User: The target is an HTH merR-type domain-containing protein from Sphaerisporangium, and the binder is an antibody Fv.

Target sequence: MTRGAKAVVEATGVPRTTLMRWVEEGLLQPRPRGRGTPQEWPAAEVAIAVLLARLVAAGMHTAPAAAVARTVVAFGLDEVELGQGLTLKIAPPPI

Starting design: VH: QVQLVQSGAELKKPGSSVKVSCKASGYTFTDSGMNWVKQAPGQGLEWIGRIIIPLDIIHYNQDFKDKATLTVDKSTNTAYMELSSLRSEDTAVYYCARQPERRIADWGQGTLVTVSS VL: DIQMTQSPSTLSASVGDRVTITCKASENIDKYLSWYQQKPGKAPKLLIYGASNLRTGVPSRFSGSGSGTDFTLTISSLQPDDFATYYCGQAATSLLTFGQGTKVEVK

Predicted structure:
Amino acid sequence: MTRGAKAVVEATGVPRTTLMRWVEEGLLQPRPRGRGTPQEWPAAEVAIAVLLARLVAAGMHTAPAAAVARTVVAFGLDEVELGQGLTLKIAPPPI
Amino acid sequence: QVQLVQSGAELKKPGSSVKVSCKASGYTFTDSGMNWVKQAPGQGLEWIGRIIIPLDIIHYNQDFKDKATLTVDKSTNTAYMELSSLRSEDTAVYYCARQPERRIADWGQGTLVTVSS
Amino acid sequence: DIQMTQSPSTLSASVGDRVTITCKASENIDKYLSWYQQKPGKAPKLLIYGASNLRTGVPSRFSGSGSGTDFTLTISSLQPDDFATYYCGQAATSLLTFGQGTKVEVK
Repeated sequence: MTRGAKAVVEATGVPRTTLMRWVEEGLLQPRPRGRGTPQEWPAAEVAIAVLLARLVAAGMHTAPAAAVARTVVAFGLDEVELGQGLTLKIAPPPI
Repeated sequence: QVQLVQSGAELKKPGSSVKVSCKASGYTFTDSGMNWVKQAPGQGLEWIGRIIIPLDIIHYNQDFKDKATLTVDKSTNTAYMELSSLRSEDTAVYYCARQPERRIADWGQGTLVTVSS
Repeated sequence: DIQMTQSPSTLSASVGDRVTITCKASENIDKYLSWYQQKPGKAPKLLIYGASNLRTGVPSRFSGSGSGTDFTLTISSLQPDDFATYYCGQAATSLLTFGQGTKVEVK
């Protein structure tokens, strides 16, 4: 299932300009637009974008946050060792 | 063309250790995981562990946590597995196996480790 | 740990037969199930990933189905090259596990 950019803006809660900057910087990799077609976001890339936004909101710099988000989604991880005795645990959002 | 080339067969005595290498080519080494898998003679596949190279995350099968140590050398695109305190039940073919995502996609040719007195 | 149970352990078949191998997971693994083929003295080879996606270069007589806990590998018309041992493997969690294998041998 793929999503359009508007749905991804809503899912991440970041401004469209921020989302497009992350794409431009290579941190997010939606399918490229063809002429006359909307940008497409596979479900895995939407999940990466959402987790990237959460990590940045929590204070992580964008490049390391993108690496963590991509790895977590690609390998199905529920926690990540960050070094220095710190572990990041990926939990569902609070109700 | 992805290739995983493992070091040659080893004949070892009980109590010693062995380090098996797996040199990777044909893909970006730092974008994947590298798994190690044991196959004892006439037996099935048994997962030992994995290193997720982008973040240096290592997972072990609990049965191997005191037996195997996994490392990588990013400068040579080589993964290593060291087996310690070798015993006869460690006699097996050991495979390295590349994991780009939630699947193992490519396998090395295997390294036979034989442990005999 | 997620246990993977294959059936049957051994299967005798003739060229042209439809062959079906099943794999059952002890808990829901969604569709993170792969099928591997191994011939004697050789490394395993990926056939199918994500339960049903055929790897490039694998003949179309191989197909996979299932999700959750119950998965099937089908060979629609067995060829001489298909006599081998087949394994399922899951990568749904941080700990990977394999089924015990199914040997497909000549009748």

How does this design sit on the target?

Reply: It leans on its VH loops. In CDR-H2, VH Ile52 rests against target Phe75 and Leu77, and VH Leu55 against target Val68 and Thr71. From CDR-H3, VH Gln99 meets target Phe75, while VH Arg102 covers target Phe75 and Gly76, where a helix gives way to a loop.

All structures and effects of sequence changes here are computed, not measured. Residues are numbered sequentially along each chain, not by an antibody scheme.

User: Assuming a variant with VH Ile57→Phe and VL Thr93→Asn were built, would it beat the starting design at binding?

Reply: Most likely, yes, by a large predicted margin. In CDR-H2, VH Ile57 only grazes target Leu77 and Val80, whereas Phe settles against both and target Thr71. In CDR-L3, VL Asn93 reaches target Asp78, where Thr had no stable partner. VH His59 also engages target Leu77 and the Glu79 backbone. The ring plausibly fills a hydrophobic patch, though either substitution could contribute. Both carry forward into the current lead.

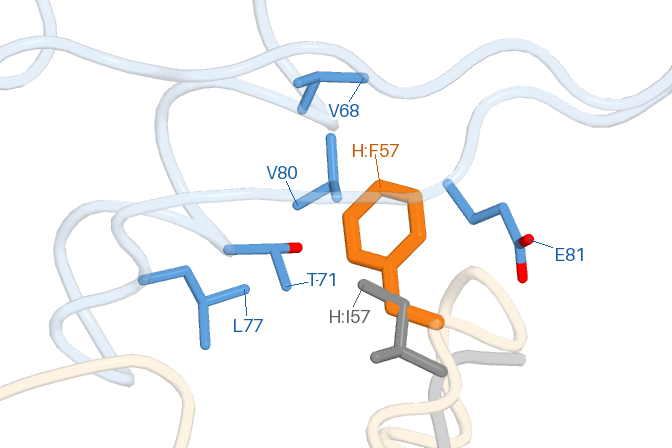
VH Ile57→Phe near target Thr71, Leu77 and Val80, with the old side chain gray, the new one orange and target residues blue. These views use one predicted model apiece and draw its polar contacts as dashes; the text goes by what most predictions agree on, which may be fewer bonds.

User: Is the interaction likely to be reinforced by VH Gly33→Leu with VL Ser94→Met?

Reply: No, it is predicted to be badly undermined. VL Ser94 hydrogen-bonds to target Asp78 and the backbone of Asp78 and Glu79, and Met lacks its hydroxyl. VH Gly33, in CDR-H1, lies near target Phe75, where Leu may be crowded. The variant cannot be placed reliably, so both explanations are inferences.

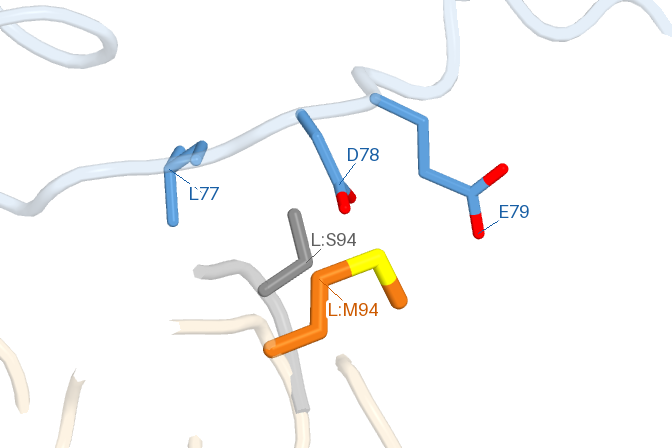
VL Ser94→Met beside target Leu77, Asp78 and Glu79.

User: What would you expect from VH Pro54→Arg with VH Phe57→Ile?

Reply: Expect much weaker binding, in a different pose. VH Pro54 has no lasting contact, while Arg hydrogen-bonds to the target Gly76 backbone. VH position 57 leaves target Thr71, Leu77 and Val80 for Ala44. Losing the ring may remove an anchor for the earlier orientation.

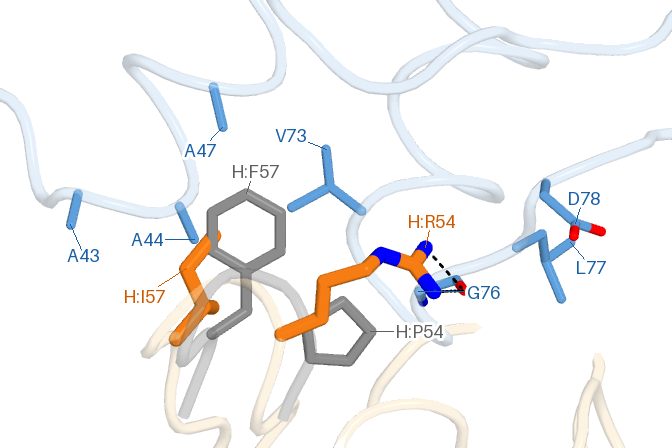
VH Phe57→Ile and Pro54→Arg near target Ala44, Gly76 and Leu77, with the old binder laid onto the new pose.

User: Would a variant with VH Pro54→Arg and VL Ser94→Lys beat the current lead?

Reply: Probably not; it is predicted to fall short. VL Lys94 trades serine's hydrogen bonds for salt bridges to target Asp78 and Glu79, and VH Arg54, like Pro, finds no stable partner. VH His59 loses its bond to the target Glu79 backbone, and VH Glu101 leaves target Ala74. Matching charges apparently does not offset the losses here.

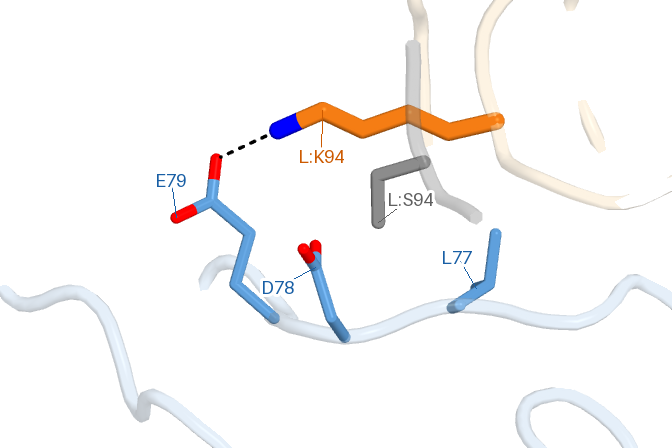
VL Ser94→Lys beside target Leu77, Asp78 and Glu79.

User: Are VH Glu101→Trp and VL Ser94→Tyr likely to reinforce the interaction?

Reply: No, the prediction is a severe weakening, with no dependable pose. In the current lead, VH Glu101 lies against target Ala74 and VL Ser94 bonds to the target's acidic loop. Large aromatics may not fit one or both sites.

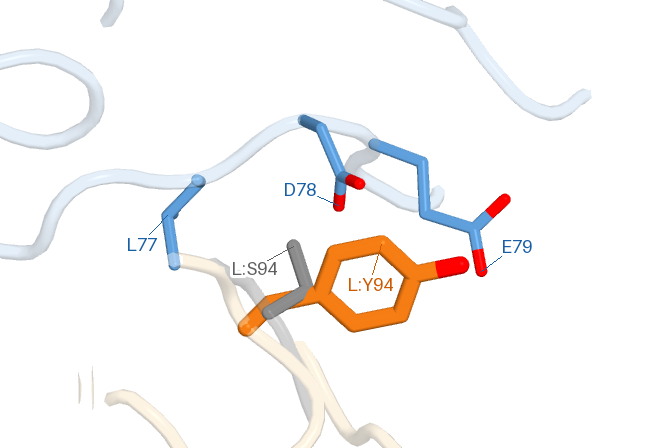
VL Ser94→Tyr near target Asp78 and Glu79, with the variant laid onto the earlier pose.

User: What should I expect from VH Phe57→Ile with VL Asn93→Ser?

Reply: Expect far weaker binding. VH Ile57 merely brushes target Leu77 and Val80, which Phe covers, and VL Ser93 gives up asparagine's contact with target Asp78. VH His59 also releases target Leu77 and Glu79. This largely reverses the first variant's new contacts, but again the two positions change together.

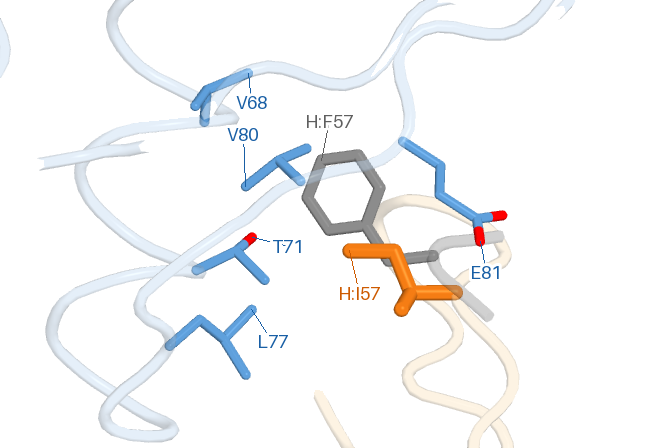
VH Phe57→Ile near target Thr71, Leu77 and Val80.

User: If VH Asp31→Asn and VL Ala91→Val were built in, would that beat the current lead?

Reply: Probably not; they are predicted to be even. These residues, in CDR-H1 and CDR-L3, only skim target Phe75 before and after, which may explain why modest changes are tolerated. Neither is kept.

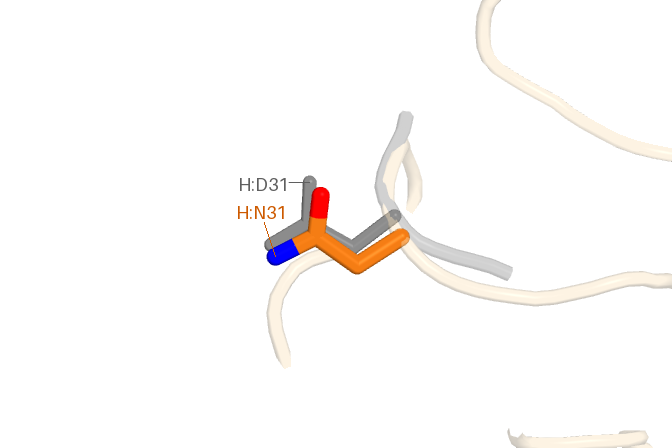
VH Asp31→Asn, with no target residue close enough to be drawn.

User: Is binding likely to be reinforced by VH Phe57→Tyr with VH Arg102→Phe?

Reply: No, it is computed to be greatly undermined, and no trustworthy pose emerges. VH Arg102 hydrogen-bonds to the target Val73 backbone, which a Phe side chain cannot do. Tyr at VH 57 would bring a hydroxyl to the mostly nonpolar patch around target Leu77 and Val80. Either could be responsible.

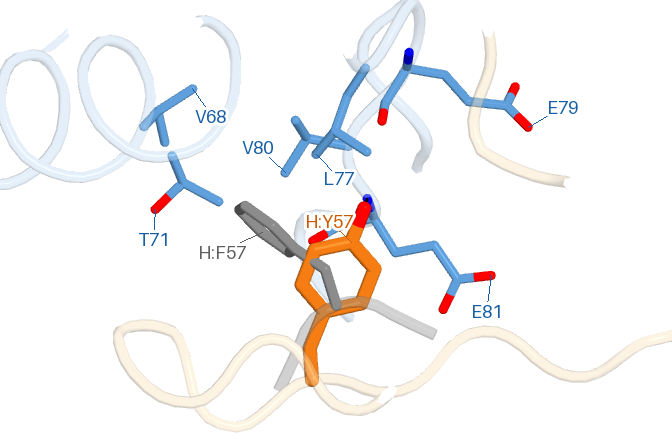
VH Phe57→Tyr near target Thr71, Leu77 and Val80.

User: What would you expect if VH Leu55→Val and VL Ser94→Phe were applied?

Reply: Expect much weaker binding, likely. The shorter Val may not reach target Ala67 and Val68 as VH Leu55 does, and Phe cannot reproduce serine's side-chain bonds to target Asp78 and Glu79. The variant's placement is too uncertain to confirm either idea.

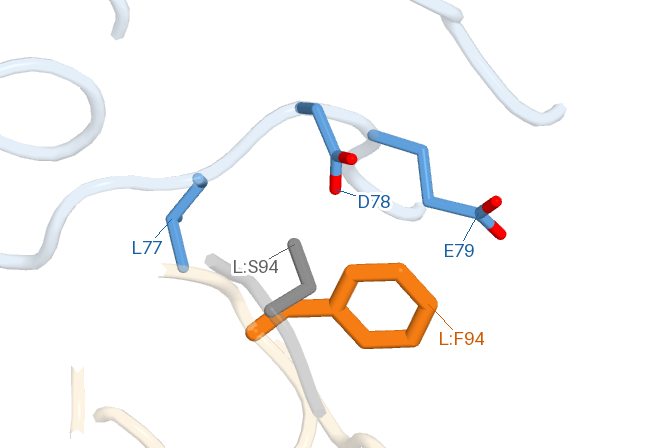
VL Ser94→Phe beside target Leu77, Asp78 and Glu79.

User: Would a variant with VL Ala91→Val and VL Ser94→Arg outdo the current lead?

Reply: Probably not; predicted binding is about level. VL Arg94 keeps the hydrogen bond from its backbone to target Asp78, and lies along Asp78 and Glu79, forming salt bridges. VL Val91, like Ala, hardly reaches target Phe75. The gains may be balanced by losing serine's other bonds and the contact of VL Asn93 with target Asp78. The current lead stays.

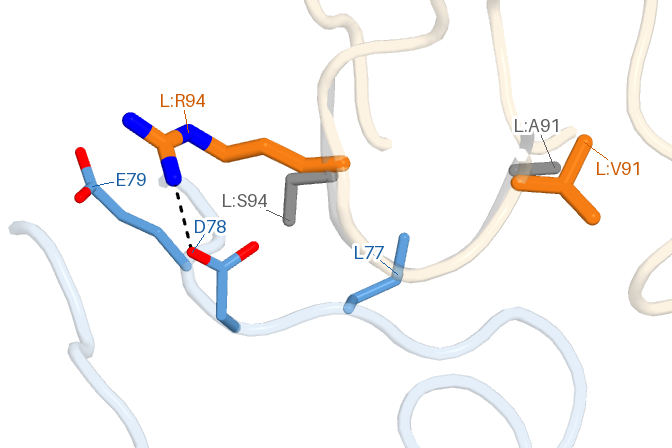
VL Ser94→Arg and Ala91→Val with target Leu77, Asp78 and Glu79.

User: Is the interaction likely to be reinforced by VH Pro100→Ser with VL Ser94→Arg?

Reply: Yes, it is predicted to be reinforced. VL Arg94 again pairs with target Asp78 and Glu79. VH Pro100 grazes target Phe75 and Ser makes no lasting contact, but nearby VH Arg102 gains a bond to the target Ala74 backbone, and VL Tyr32 meets target Ile95. Since Arg94 brought no net gain alongside VL Val91, removing proline may help by letting CDR-H3 adjust, although that substitution is not seen alone. Both join the current lead.

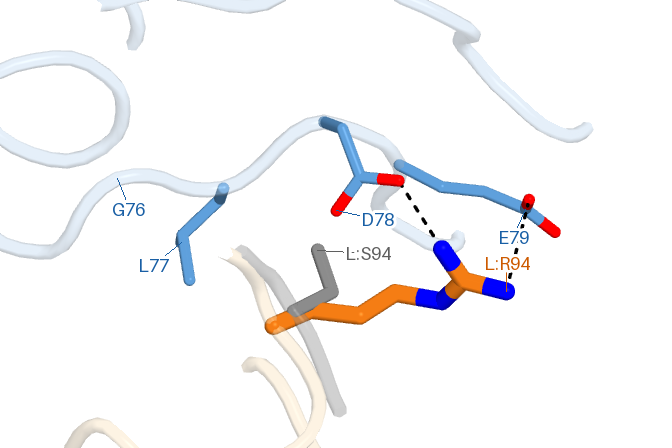
VL Ser94→Arg beside target Gly76, Leu77, Asp78 and Glu79.

User: What would you expect from VH Arg50→Met with VL Asn93→Tyr?

Reply: Expect far weaker binding, with no credible pose. VH Arg50 only brushes target Leu77, and VL Asn93 now lightly touches target Phe75, Gly76 and Asp78. Such faint contacts do not explain so large a loss.

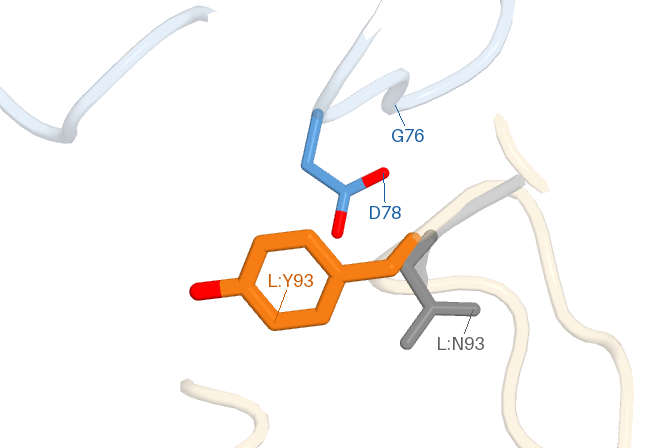
VL Asn93→Tyr near target Gly76 and Asp78.

User: Assuming VH Ser32→Gly and VH Ile52→Tyr were built in, would the variant beat the current lead?

Reply: Probably not; it is predicted to fall far short. VH Ile52 nestles against target Phe75 and Leu77, where Tyr may be too bulky. VH Ser32 scarcely reaches target Phe75, though Gly could loosen CDR-H1. No reliable pose shows the new contacts.

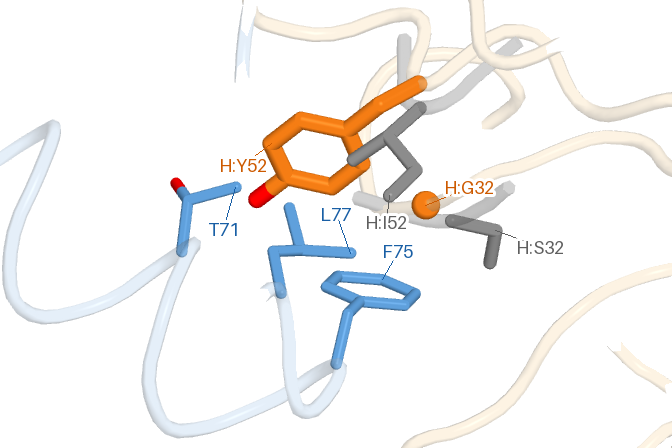
VH Ile52→Tyr and Ser32→Gly near target Thr71, Phe75 and Leu77, with the variant laid onto the earlier pose.

User: Are VH Leu55→Phe and VL Ala91→Ile likely to strengthen the interaction?

Reply: No, they are predicted to undermine it. VH Phe55 covers target Ala67, Val68 and Thr71 just as Leu does, while VL Ile91 loses alanine's faint touch on target Phe75. Meanwhile, VH Arg102 loses its bonds to the target Val73 and Ala74 backbone, suggesting that extra bulk shifts the fit.

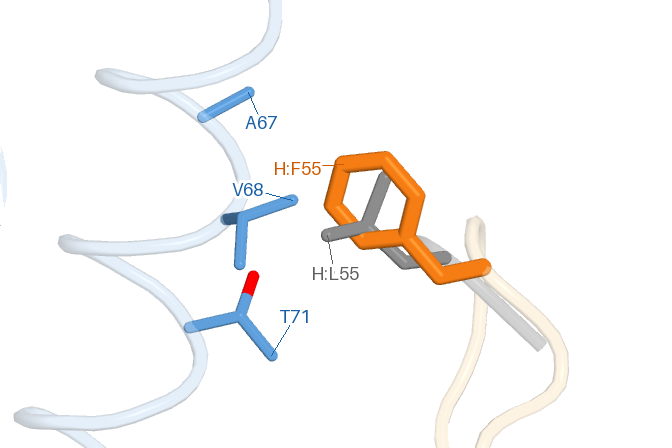
VH Leu55→Phe beside target Ala67, Val68 and Thr71.

User: What should I expect if VH Gly33→Ala and VH Gln99→Leu were tested?

Reply: Expect much weaker binding, probably. VH Gln99 presses on target Phe75, with VH Gly33 just within reach, and the variant has no convincing pose. Both variants that enlarge VH 33 fare badly, hinting at limited room, but each carries another substitution.

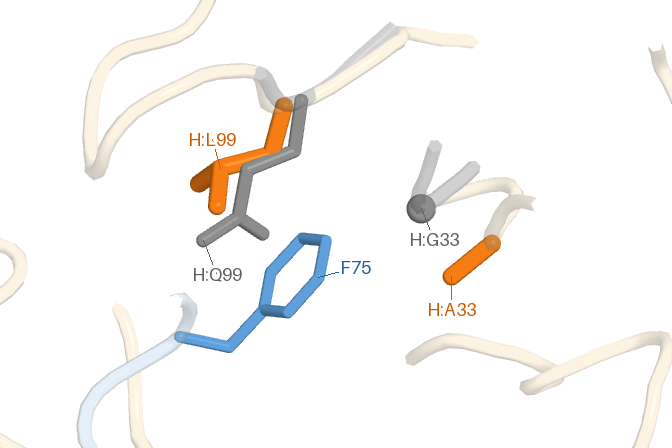
VH Gln99→Leu and Gly33→Ala near target Phe75, with the variant laid onto the earlier pose.

User: Would VH Ile52→Gly with VL Asp30→Asn beat the current lead?

Reply: Probably not; its computed binding is far weaker and its placement uncertain. Gly removes the VH side chain that meets target Phe75 and Leu77. That seems a likelier cause than neutralizing VL Asp30, which rests on target Ile95 from CDR-L1, but the two are not separated.

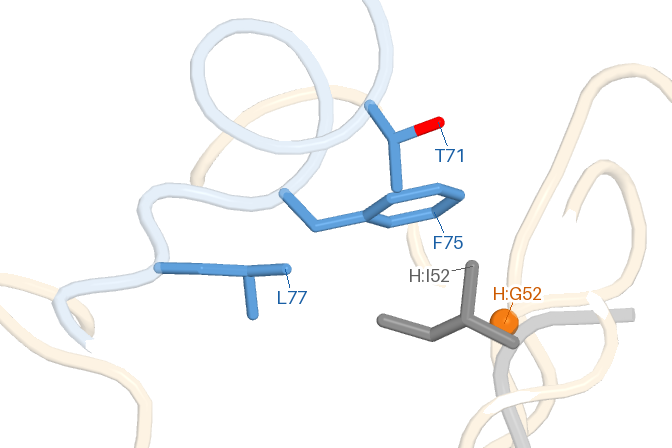
VH Ile52→Gly near target Thr71, Phe75 and Leu77.

User: Is the interaction likely to be reinforced by VH Phe57→Leu with VL Tyr32→Ala?

Reply: No, it is predicted to be heavily undermined. VH Leu57 keeps target Val80 but trades Thr71 for Glu81, and VL Ala32 loses tyrosine's hold on target Ile95. VH His59 and Arg102 lose their bonds to the backbone of target Glu79 and Val73, respectively. One or both rings may brace the wider interface.

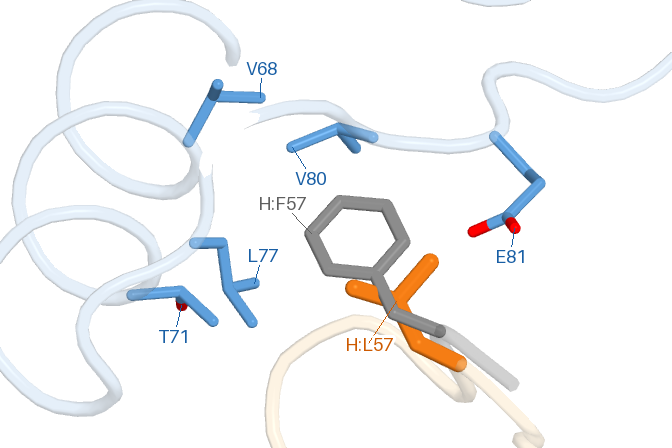
VH Phe57→Leu near target Thr71, Val80 and Glu81.

User: Which design comes out best overall?

Reply: The one carrying VH Ile57→Phe, VH Pro100→Ser, VL Thr93→Asn and VL Ser94→Arg. Its interface is confidently modelled, and it is predicted to bind far better than the start.

Final design: VH: QVQLVQSGAELKKPGSSVKVSCKASGYTFTDSGMNWVKQAPGQGLEWIGRIIIPLDFIHYNQDFKDKATLTVDKSTNTAYMELSSLRSEDTAVYYCARQSERRIADWGQGTLVTVSS VL: DIQMTQSPSTLSASVGDRVTITCKASENIDKYLSWYQQKPGKAPKLLIYGASNLRTGVPSRFSGSGSGTDFTLTISSLQPDDFATYYCGQAANRLLTFGQGTKVEVK

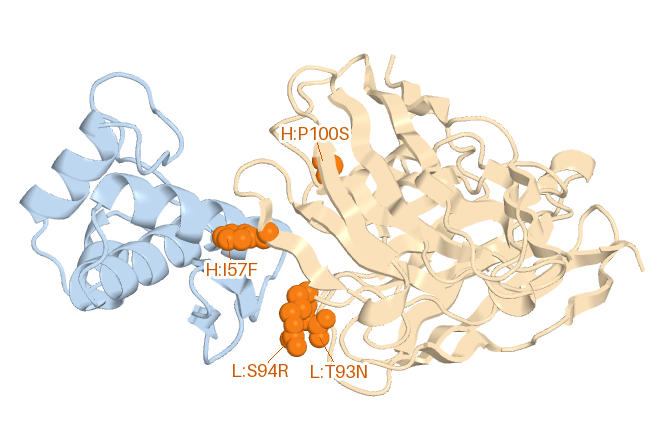
The whole final complex, with the target pale blue, the binder pale orange and side chains that differ from the start as orange spheres.

User: What does this target want from a binder?

Reply: The predictions favor closely fitted hydrophobic side chains in CDR-H2: VH Ile52 on target Phe75 and Leu77, VH Leu55 along the helix, and VH Phe57 on target Thr71 and Val80. Around them, they favor polar residues, with VH Gln99 and Glu101 against target Phe75 and Ala74, and VH His59 and Arg102 hydrogen-bonding to the target backbone. Target Asp78 and Glu79 suit Ser or Arg at VL 94, with Arg alongside VH Ser100 doing best, while VL Asp30 and Tyr32 meet target Ile95.

They disfavor Met or aromatics at VL 94, enlarging VH Gly33, resizing VH Ile52 or Leu55, and replacing VH Phe57 or Arg102. Positive charge at VL 94 is no guarantee either, as the Lys variant shows. Because the substitutions come in pairs, each single-position preference remains an inference.